# Notebook: a minibinder against ribosome-binding factor A

The surface covered by the binder is a mixed one: stretches of helix, strand edge and loop on ribosome-binding factor A, a bacterial protein that helps the small ribosomal subunit mature. It offers aromatic and aliphatic side chains, some charged groups, and exposed backbone that can take part in hydrogen bonds. The binder is a 73-residue minibinder, and the modelled interface is formed by its second and third helices and the loop between them.

Nothing described here was made or tested in a laboratory; the structures are computed models, and every effect on binding is a prediction.

Target, ribosome-binding factor A: MSKRSEKIAETIHETVSSLLSRGLNDPRIGFVTIIAVELNEDLTLAKIFYTVIGDDNVKKNTDAGLNSAKGHIRKELGRVLTMRHIPEILFKFDKSQEYGNRIDSILREIGTVRDGDDTENNH

Starting design: GEEEKREIARATAEINEYFKIIESYPMTKQEELSFLALQKGLKEGPDDLGEVKFILDNAEQLANRVAREAAAQ

Modelled complex:
Amino acid sequence: MSKRSEKIAETIHETVSSLLSRGLNDPRIGFVTIIAVELNEDLTLAKIFYTVIGDDNVKKNTDAGLNSAKGHIRKELGRVLTMRHIPEILFKFDKSQEYGNRIDSILREIGTVRDGDDTENNH
Amino acid sequence: GEEEKREIARATAEINEYFKIIESYPMTKQEELSFLALQKGLKEGPDDLGEVKFILDNAEQLANRVAREAAAQ
């Protein structure tokens, strides 16, 4: 495995995470965690594995927002990477991430109950 | 082992610092739900460094978002 390939993947990971943290000003995008970036051998495709907490609507909206932002993200990568050809990017939701699943279960429970405590009946 | 337990303790301390920051800002409904879920997730005891780091990353992002939103007002 090439050290160059690893350094490029790390740079992509940091750049995309930074862009998401600063906010893309797209309300469709939830709180995205970049799990890993995998470059193919030709350095032409970067798979960006991510997770996001939320219900199915949040996940669907996040996917749409990330795909809409690909051009902006590639443009920013062009300013940071010293490559002749910036890899295409492909966002892949990581369904195997158990940690996201547990937090999602908690979030769904809280959202359904709202505030199960009956504090307003406190005399 | 022992090193993993130390890393979990450090990450937990960082999470709690972010939780203090988040609590100091107004939150939207969605942000509040996310915050409560992260708090409950941490309280219910991840013994796994990966899960603690996942919570840490989300707590950091939430803290940055609420602070940024407050600054934009």

The starting design had no trustworthy modelled placement on the target, so its contacts could not be described. It served as the first baseline. Each step below made one change to the baseline of the moment, and a change was carried forward only when the step says so.

## Step 1: E to Y at position 51

Position 51 lies near the start of the binder's third helix. The change replaced a negatively charged glutamate with a large aromatic tyrosine. What the glutamate touched was unknown, for want of a reliable pose.

Computed binding went up by a large margin, and Y51 became part of the baseline. In the new model, which was now confident, Y51 lay against Y99 and R102 of the target. A likely reason is that a large, mostly nonpolar side chain suits this patch better than a short charged one.

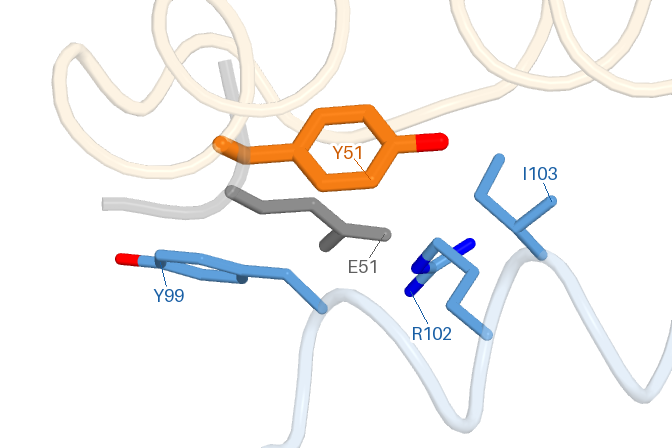
Close-up of E to Y at position 51, with the old side chain in gray, the new one in orange, and target residues Y99, R102 and I103 in blue. These views use one predicted model apiece and draw its polar contacts as dashes; a bond that most other predictions lack is treated as absent in the text.

## Step 2: Q to V at position 61

Q61 sits further along the third helix. In the baseline it rested against the target's F31, and its side chain hydrogen-bonded to the backbone of V32. The change put a smaller, nonpolar valine there.

The variant was predicted to destabilize the complex severely, and the baseline stayed as it was. No reliable placement remained, so there were no new contacts to read. Valine cannot form a side-chain hydrogen bond, and the loss of the one to V32 probably mattered.

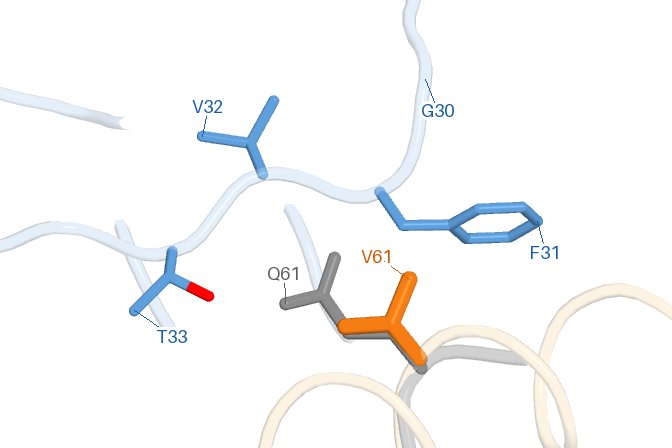
Close-up of Q to V at position 61, with the variant laid onto the earlier design's pose and target residues G30, F31, V32 and T33 drawn.

## Step 3: F to N at position 54

F54, also in the third helix, made broad contact with the target, touching T33, T51, I53, Y99 and G100. The change swapped this aromatic ring for a small, polar asparagine.

This variant was expected to be a far weaker binder, so F54 was kept. The model again lost its confident placement, leaving no contacts for N54. Asparagine is probably too small and too polar to replace the nonpolar contact that phenylalanine supplied.

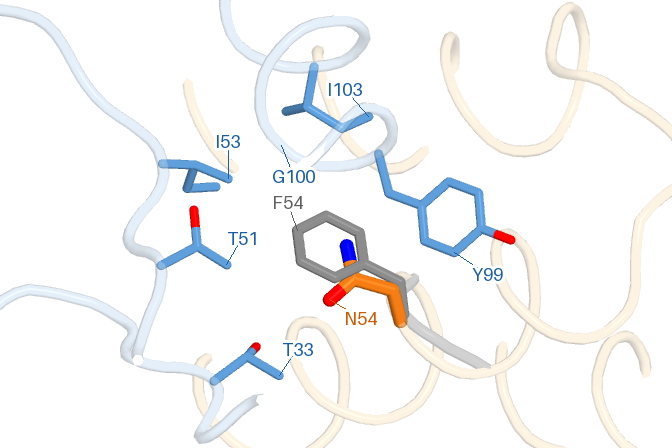
Close-up of F to N at position 54, with the variant laid onto the earlier design's pose and target residues T33, T51, I53, Y99, G100 and I103 drawn.

## Step 4: D to N at position 57

D57 is in the third helix, where its side chain hydrogen-bonded to the target's T33. The change to asparagine kept nearly the same size but removed the negative charge.

The change was predicted to stabilize the complex strongly, and N57 joined the baseline. It kept the hydrogen bond to T33 and added one from its side chain to the backbone of V32. Elsewhere, the binder's L33 came to rest against R114. A neutral amide plausibly fits this polar spot better than a charged acid.

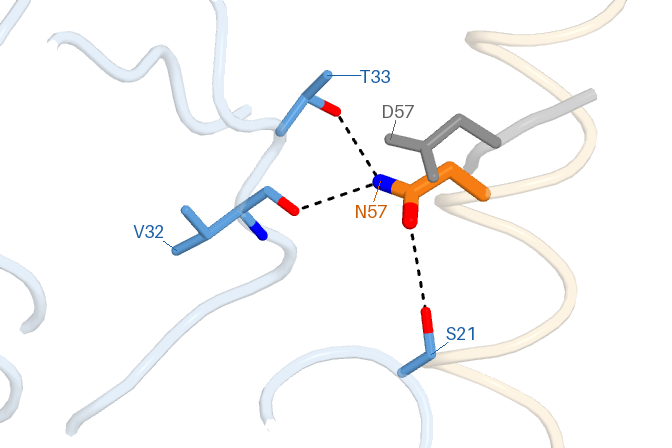
Close-up of D to N at position 57, with target residues S21, V32 and T33 drawn.

## Step 5: R to H at position 65

R65 sits toward the far end of the third helix. Its side chain hydrogen-bonded to the backbone of the target's I29 and also lay along F31. The change introduced histidine, which is shorter and less reliably charged.

Computed binding fell sharply, and R65 remained in the baseline. No dependable pose was left from which to read the contacts of H65. The shorter side chain may not have been able to replace both of arginine's contacts.

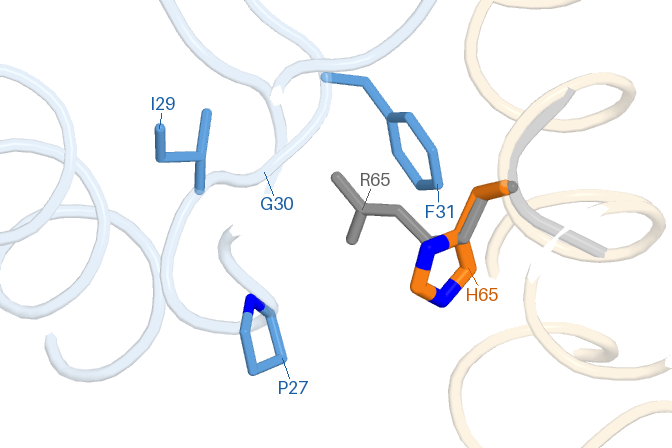
Close-up of R to H at position 65, with the variant laid onto the earlier design's pose and target residues P27, I29, G30 and F31 drawn.

## Step 6: Y to M at position 51

This step returned to position 51, where the baseline tyrosine lay against Y99 and R102 and its backbone hydrogen-bonded to Y99. The change replaced the aromatic ring with methionine, which is flexible and nonpolar.

Predicted binding was essentially unchanged, and the baseline kept Y51. M51 still rested against Y99 and R102, but the backbone hydrogen bond was gone. The binder's I55 lost its contact with I103, and D48 came close to E98, a residue of like charge. Both side chains are large enough to cover the patch, which may be why the swap made so little difference.

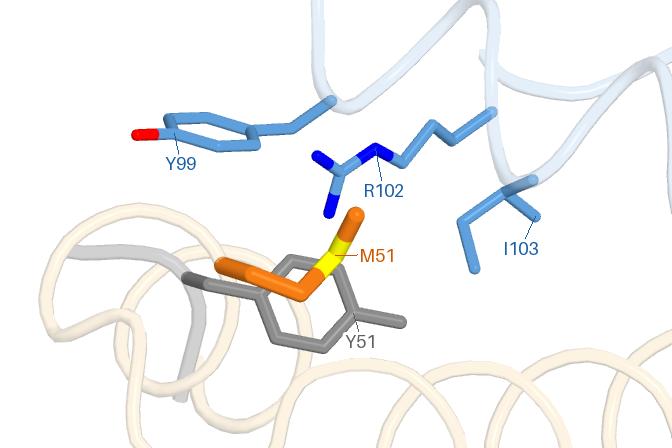
Close-up of Y to M at position 51, with target residues Y99, R102 and I103 drawn.

## Step 7: D to E at position 48

D48 lies in the loop before the third helix and hydrogen-bonded to the target's Y99. The change to glutamate lengthened the side chain and kept its negative charge.

The two versions were expected to bind about equally well, so D48 stayed in the baseline. E48 also hydrogen-bonded to Y99. Since charge and contact were both preserved, a neutral result is unsurprising.

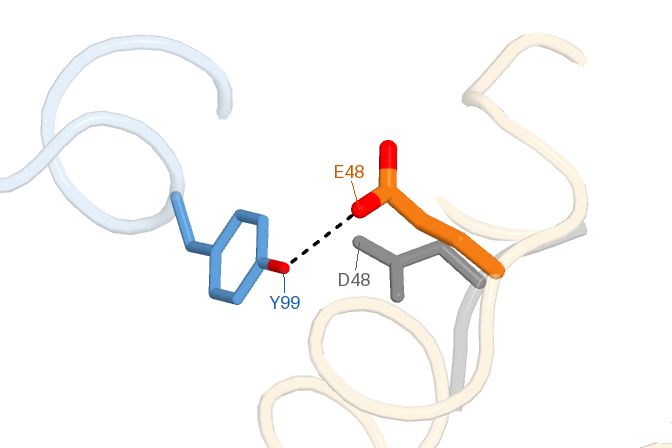
Close-up of D to E at position 48, with target residue Y99 drawn.

## Step 8: N to V at position 58

N58, in the third helix, made only slight contact with the target's F31, T33 and I53. The change exchanged its polar amide for a compact nonpolar side chain.

The variant was expected to be a plainly stronger binder, and V58 entered the baseline. It now lay firmly against F31. Nearby, Y51 gained contact with I103 while I55 lost it. The likely benefit is a nonpolar side chain facing an aromatic one.

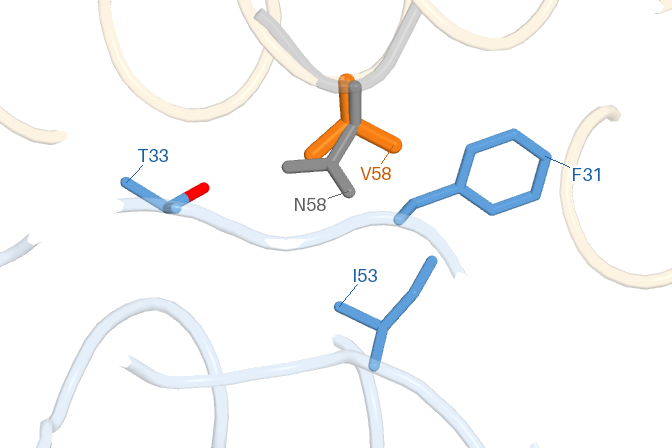
Close-up of N to V at position 58, with target residues F31, T33 and I53 drawn.

## Step 9: E to K at position 60

E60 is in the third helix and only grazed the target's S21. The change to lysine reversed its charge.

Computed binding neither rose nor fell appreciably, and E60 was retained. K60 made the same faint contact with S21, while the binder's L36 gained contact with I110. With so little contact on either side of the change, the charge here probably counts for little.

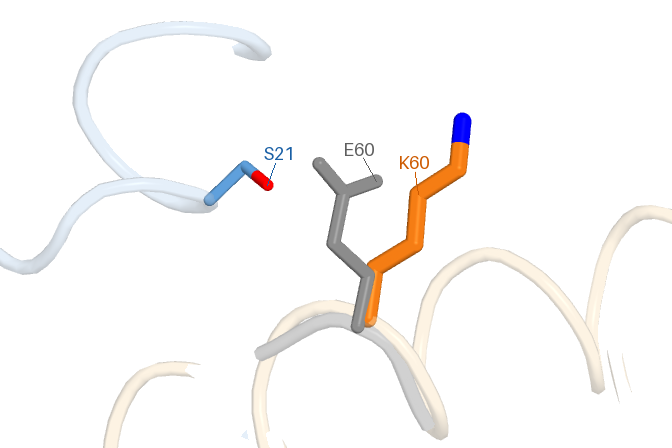
Close-up of E to K at position 60, with target residue S21 drawn.

## Step 10: L to M at position 62

L62, in the third helix, rested against the target's F31. The change put in methionine, another nonpolar side chain, but a more flexible one.

No meaningful shift in binding was predicted, and the baseline kept L62. M62 held the contact with F31, although F54 lost its contact with I103. The shared nonpolar character of the two side chains probably explains the similar result.

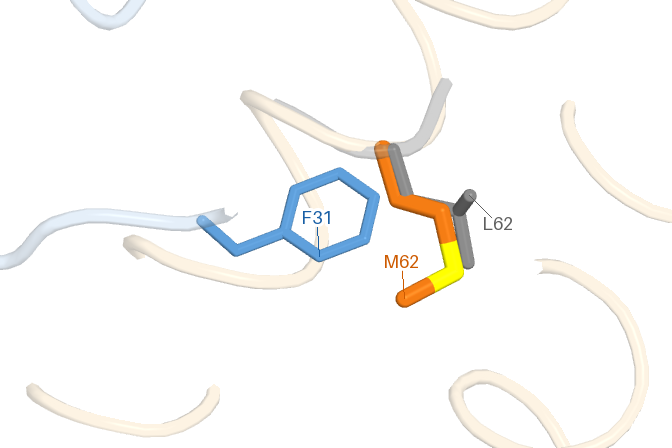
Close-up of L to M at position 62, with target residue F31 drawn.

## Step 11: S to M at position 34

S34 is in the second helix, where it made light contact with the target's F31, I53 and L107. The change replaced a small polar side chain with a long nonpolar one.

The change was predicted to destabilize the complex, and S34 was kept. Yet M34 made fuller contact with all three residues, V58 gained contact with I53, and Q61 with S21. F54 lost I103. The contacts as a whole do not explain the decline; the added bulk may have cost more than it gave.

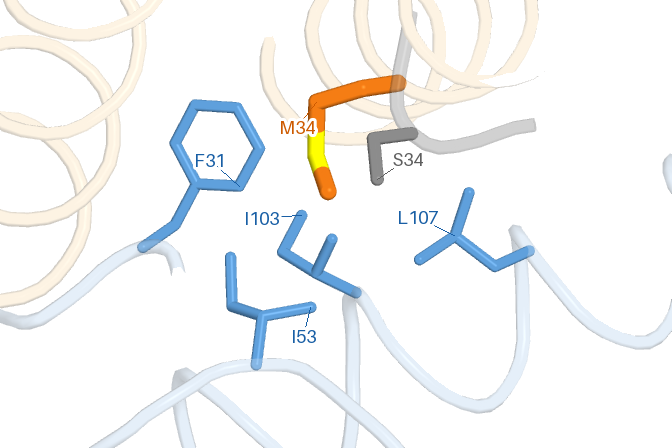
Close-up of S to M at position 34, with target residues F31, I53, I103 and L107 drawn.

## Step 12: F to M at position 54

Position 54 came up again. In the current baseline, F54 touched T33, T51, I53, Y99, G100 and I103. The change kept a nonpolar side chain but gave up the aromatic ring.

The result was an expected weaker binder, and the baseline was left alone. M54 still reached T33, Y99, G100 and I103, but not T51 or I53. D48 gained a salt bridge with R102, while P46 lost its contact with that residue. Methionine probably could not fill the space as fully as phenylalanine.

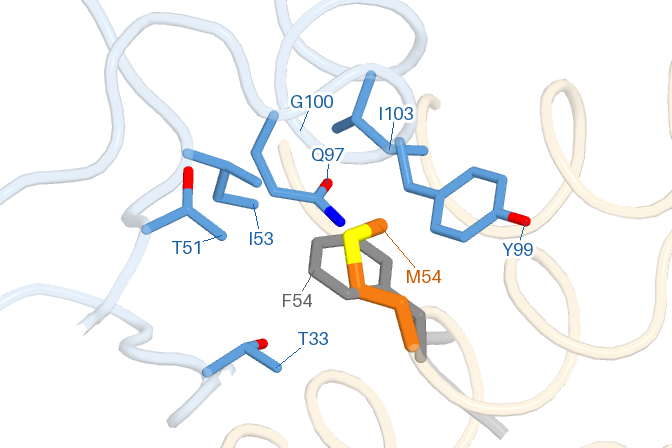
Close-up of F to M at position 54, with target residues T33, T51, I53, Q97, Y99, G100 and I103 drawn.

## Step 13: G to Y at position 50

G50 begins the third helix and made only marginal contact with the target's Y99. The change put a large aromatic side chain where there had been none.

Computed binding went down, so G50 remained. Y50 did lie against Y99, but F54 lost its contact with I103. That loss may have contributed, though the contacts alone do not settle why the variant fared worse.

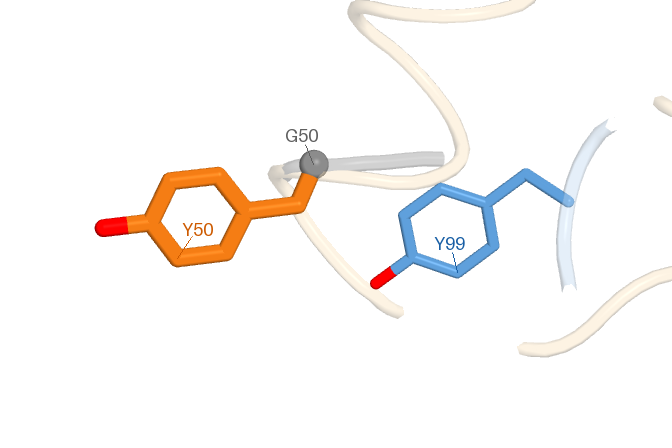
Close-up of G to Y at position 50, with target residue Y99 drawn.

## Step 14: A to M at position 37

A37 sits in the second helix, against the target's I106 and L107. The change replaced its small side chain with a much longer nonpolar one.

A marked loss of binding was predicted, and A37 stayed. M37 reached more of the target, touching I53, I103, I106 and L107. L36 also gained contact with I110, and V58 with I53. Against these gains, E44 came near E109, which carries the same charge. That repulsion or simple crowding may have played a part, but neither is established.

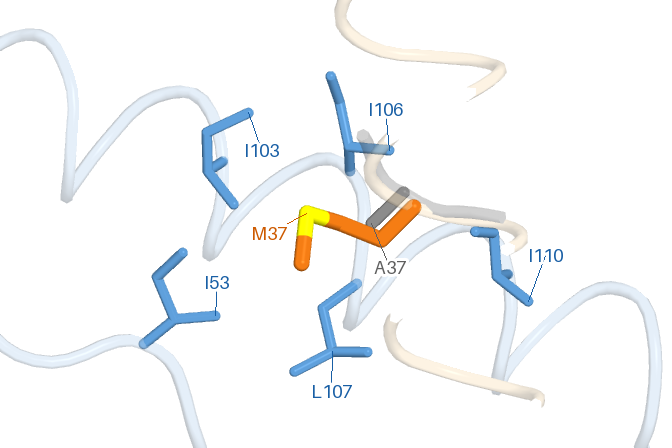
Close-up of A to M at position 37, with target residues I53, I103, I106, L107 and I110 drawn.

## Step 15: Q to F at position 61

At position 61, the baseline glutamine now touched L20 and F31 and kept its side-chain hydrogen bond to the backbone of V32. The change offered a large aromatic ring instead.

The variant was predicted to destabilize the complex severely, leaving Q61 in place. F61 lay against L20, S21, F31 and V32, but the hydrogen bond was gone. Broader nonpolar contact apparently did not make up for losing that polar link.

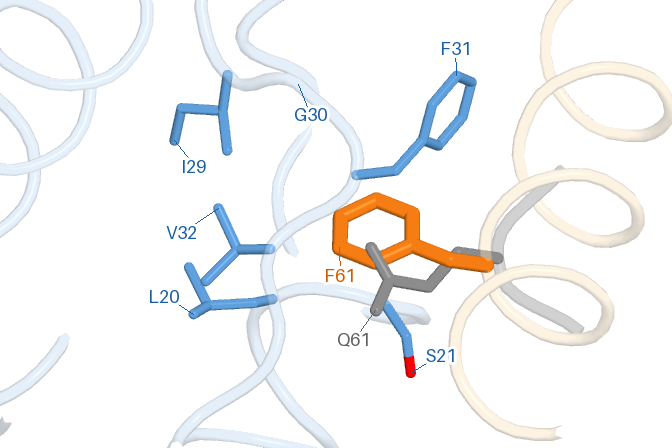
Close-up of Q to F at position 61, with target residues L20, S21, I29, G30, F31 and V32 drawn.

## Step 16: F to L at position 54

F54 still touched T33, T51, I53, Y99, G100 and I103. The change to leucine kept the nonpolar character in a smaller, non-aromatic side chain.

Leucine was expected to give a weaker binder, and F54 was retained. L54 kept contact only with Y99. D48 again gained a salt bridge with R102, and P46 again lost contact with it. The smaller side chain probably left much of the surface uncovered.

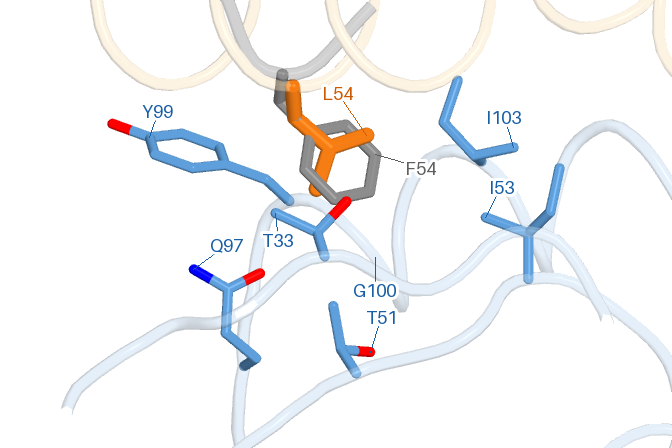
Close-up of F to L at position 54, with target residues T33, T51, I53, Q97, Y99, G100 and I103 drawn.

## Step 17: Q to W at position 61

Q61 was in the same setting as before, against L20 and F31 and hydrogen-bonded through its side chain to the backbone of V32. The change brought in tryptophan, the bulkiest side chain.

Computed binding dropped steeply, and the baseline did not change. The model gave no reliable placement, so the contacts of W61 are unknown. Its size and its lack of glutamine's amide group are both plausible causes.

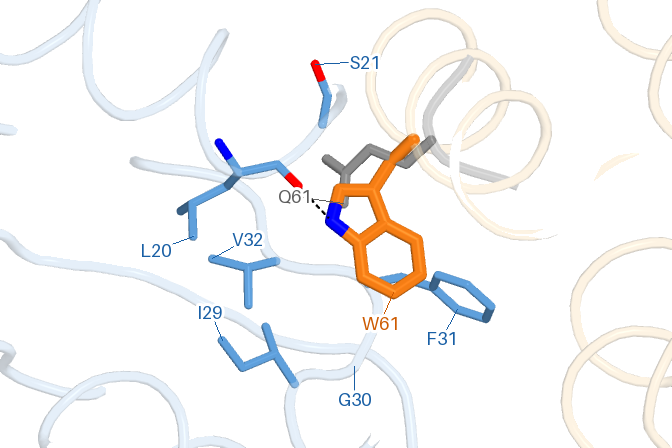
Close-up of Q to W at position 61, with target residues L20, S21, I29, G30, F31 and V32 drawn.

## The design that came out ahead

The best design overall was the baseline set at step 8, which carries Y51, N57 and V58. It was predicted to bind far better than the starting design, and its modelled interface is confident.

Final design: GEEEKREIARATAEINEYFKIIESYPMTKQEELSFLALQKGLKEGPDDLGYVKFILNVAEQLANRVAREAAAQ

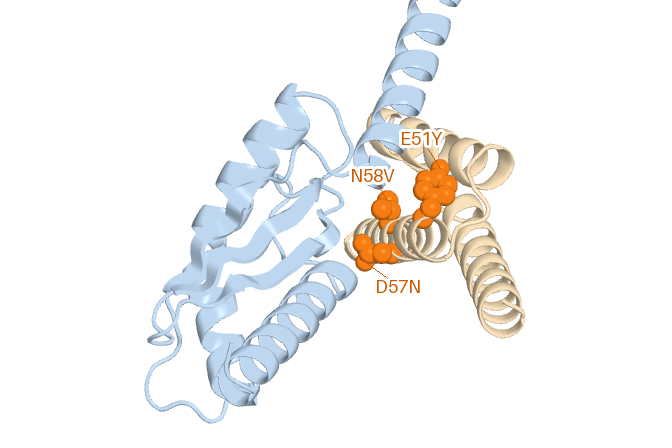
The whole final complex, with the target in pale blue, the binder in pale orange, and the side chains that differ from the start shown as orange spheres.

## What this target wants from a binder

The predictions favor a third helix that combines nonpolar contact with well-placed polar groups. Position 54 wants phenylalanine: asparagine, methionine and leucine were all predicted to be worse. Position 51 wants a large, largely nonpolar side chain against Y99 and R102, with tyrosine and methionine about equal. Near F31, valine was favored over asparagine at position 58, and leucine and methionine served equally well at 62.

Polar contacts with the target's backbone appear just as important. Glutamine at 61 outperformed valine, phenylalanine and tryptophan, so greasy replacements are best avoided there. Asparagine was preferred to aspartate at 57, and arginine to histidine at 65. In the final model, the side chains of N64 and R68 also hydrogen-bond to the backbone of S21 and R22, but neither position was varied, so their importance is untested.

Where the second helix meets the target, the predictions favor small side chains: methionine was worse at both 34 and 37, despite touching more. Tyrosine was likewise unfavorable at 50. An acid at 48 can hydrogen-bond to Y99, and its length seems to matter little. Position 60 tolerated either charge. More contact, then, is not a dependable sign of better predicted binding; what matters is whether a side chain suits its spot without disturbing its neighbors.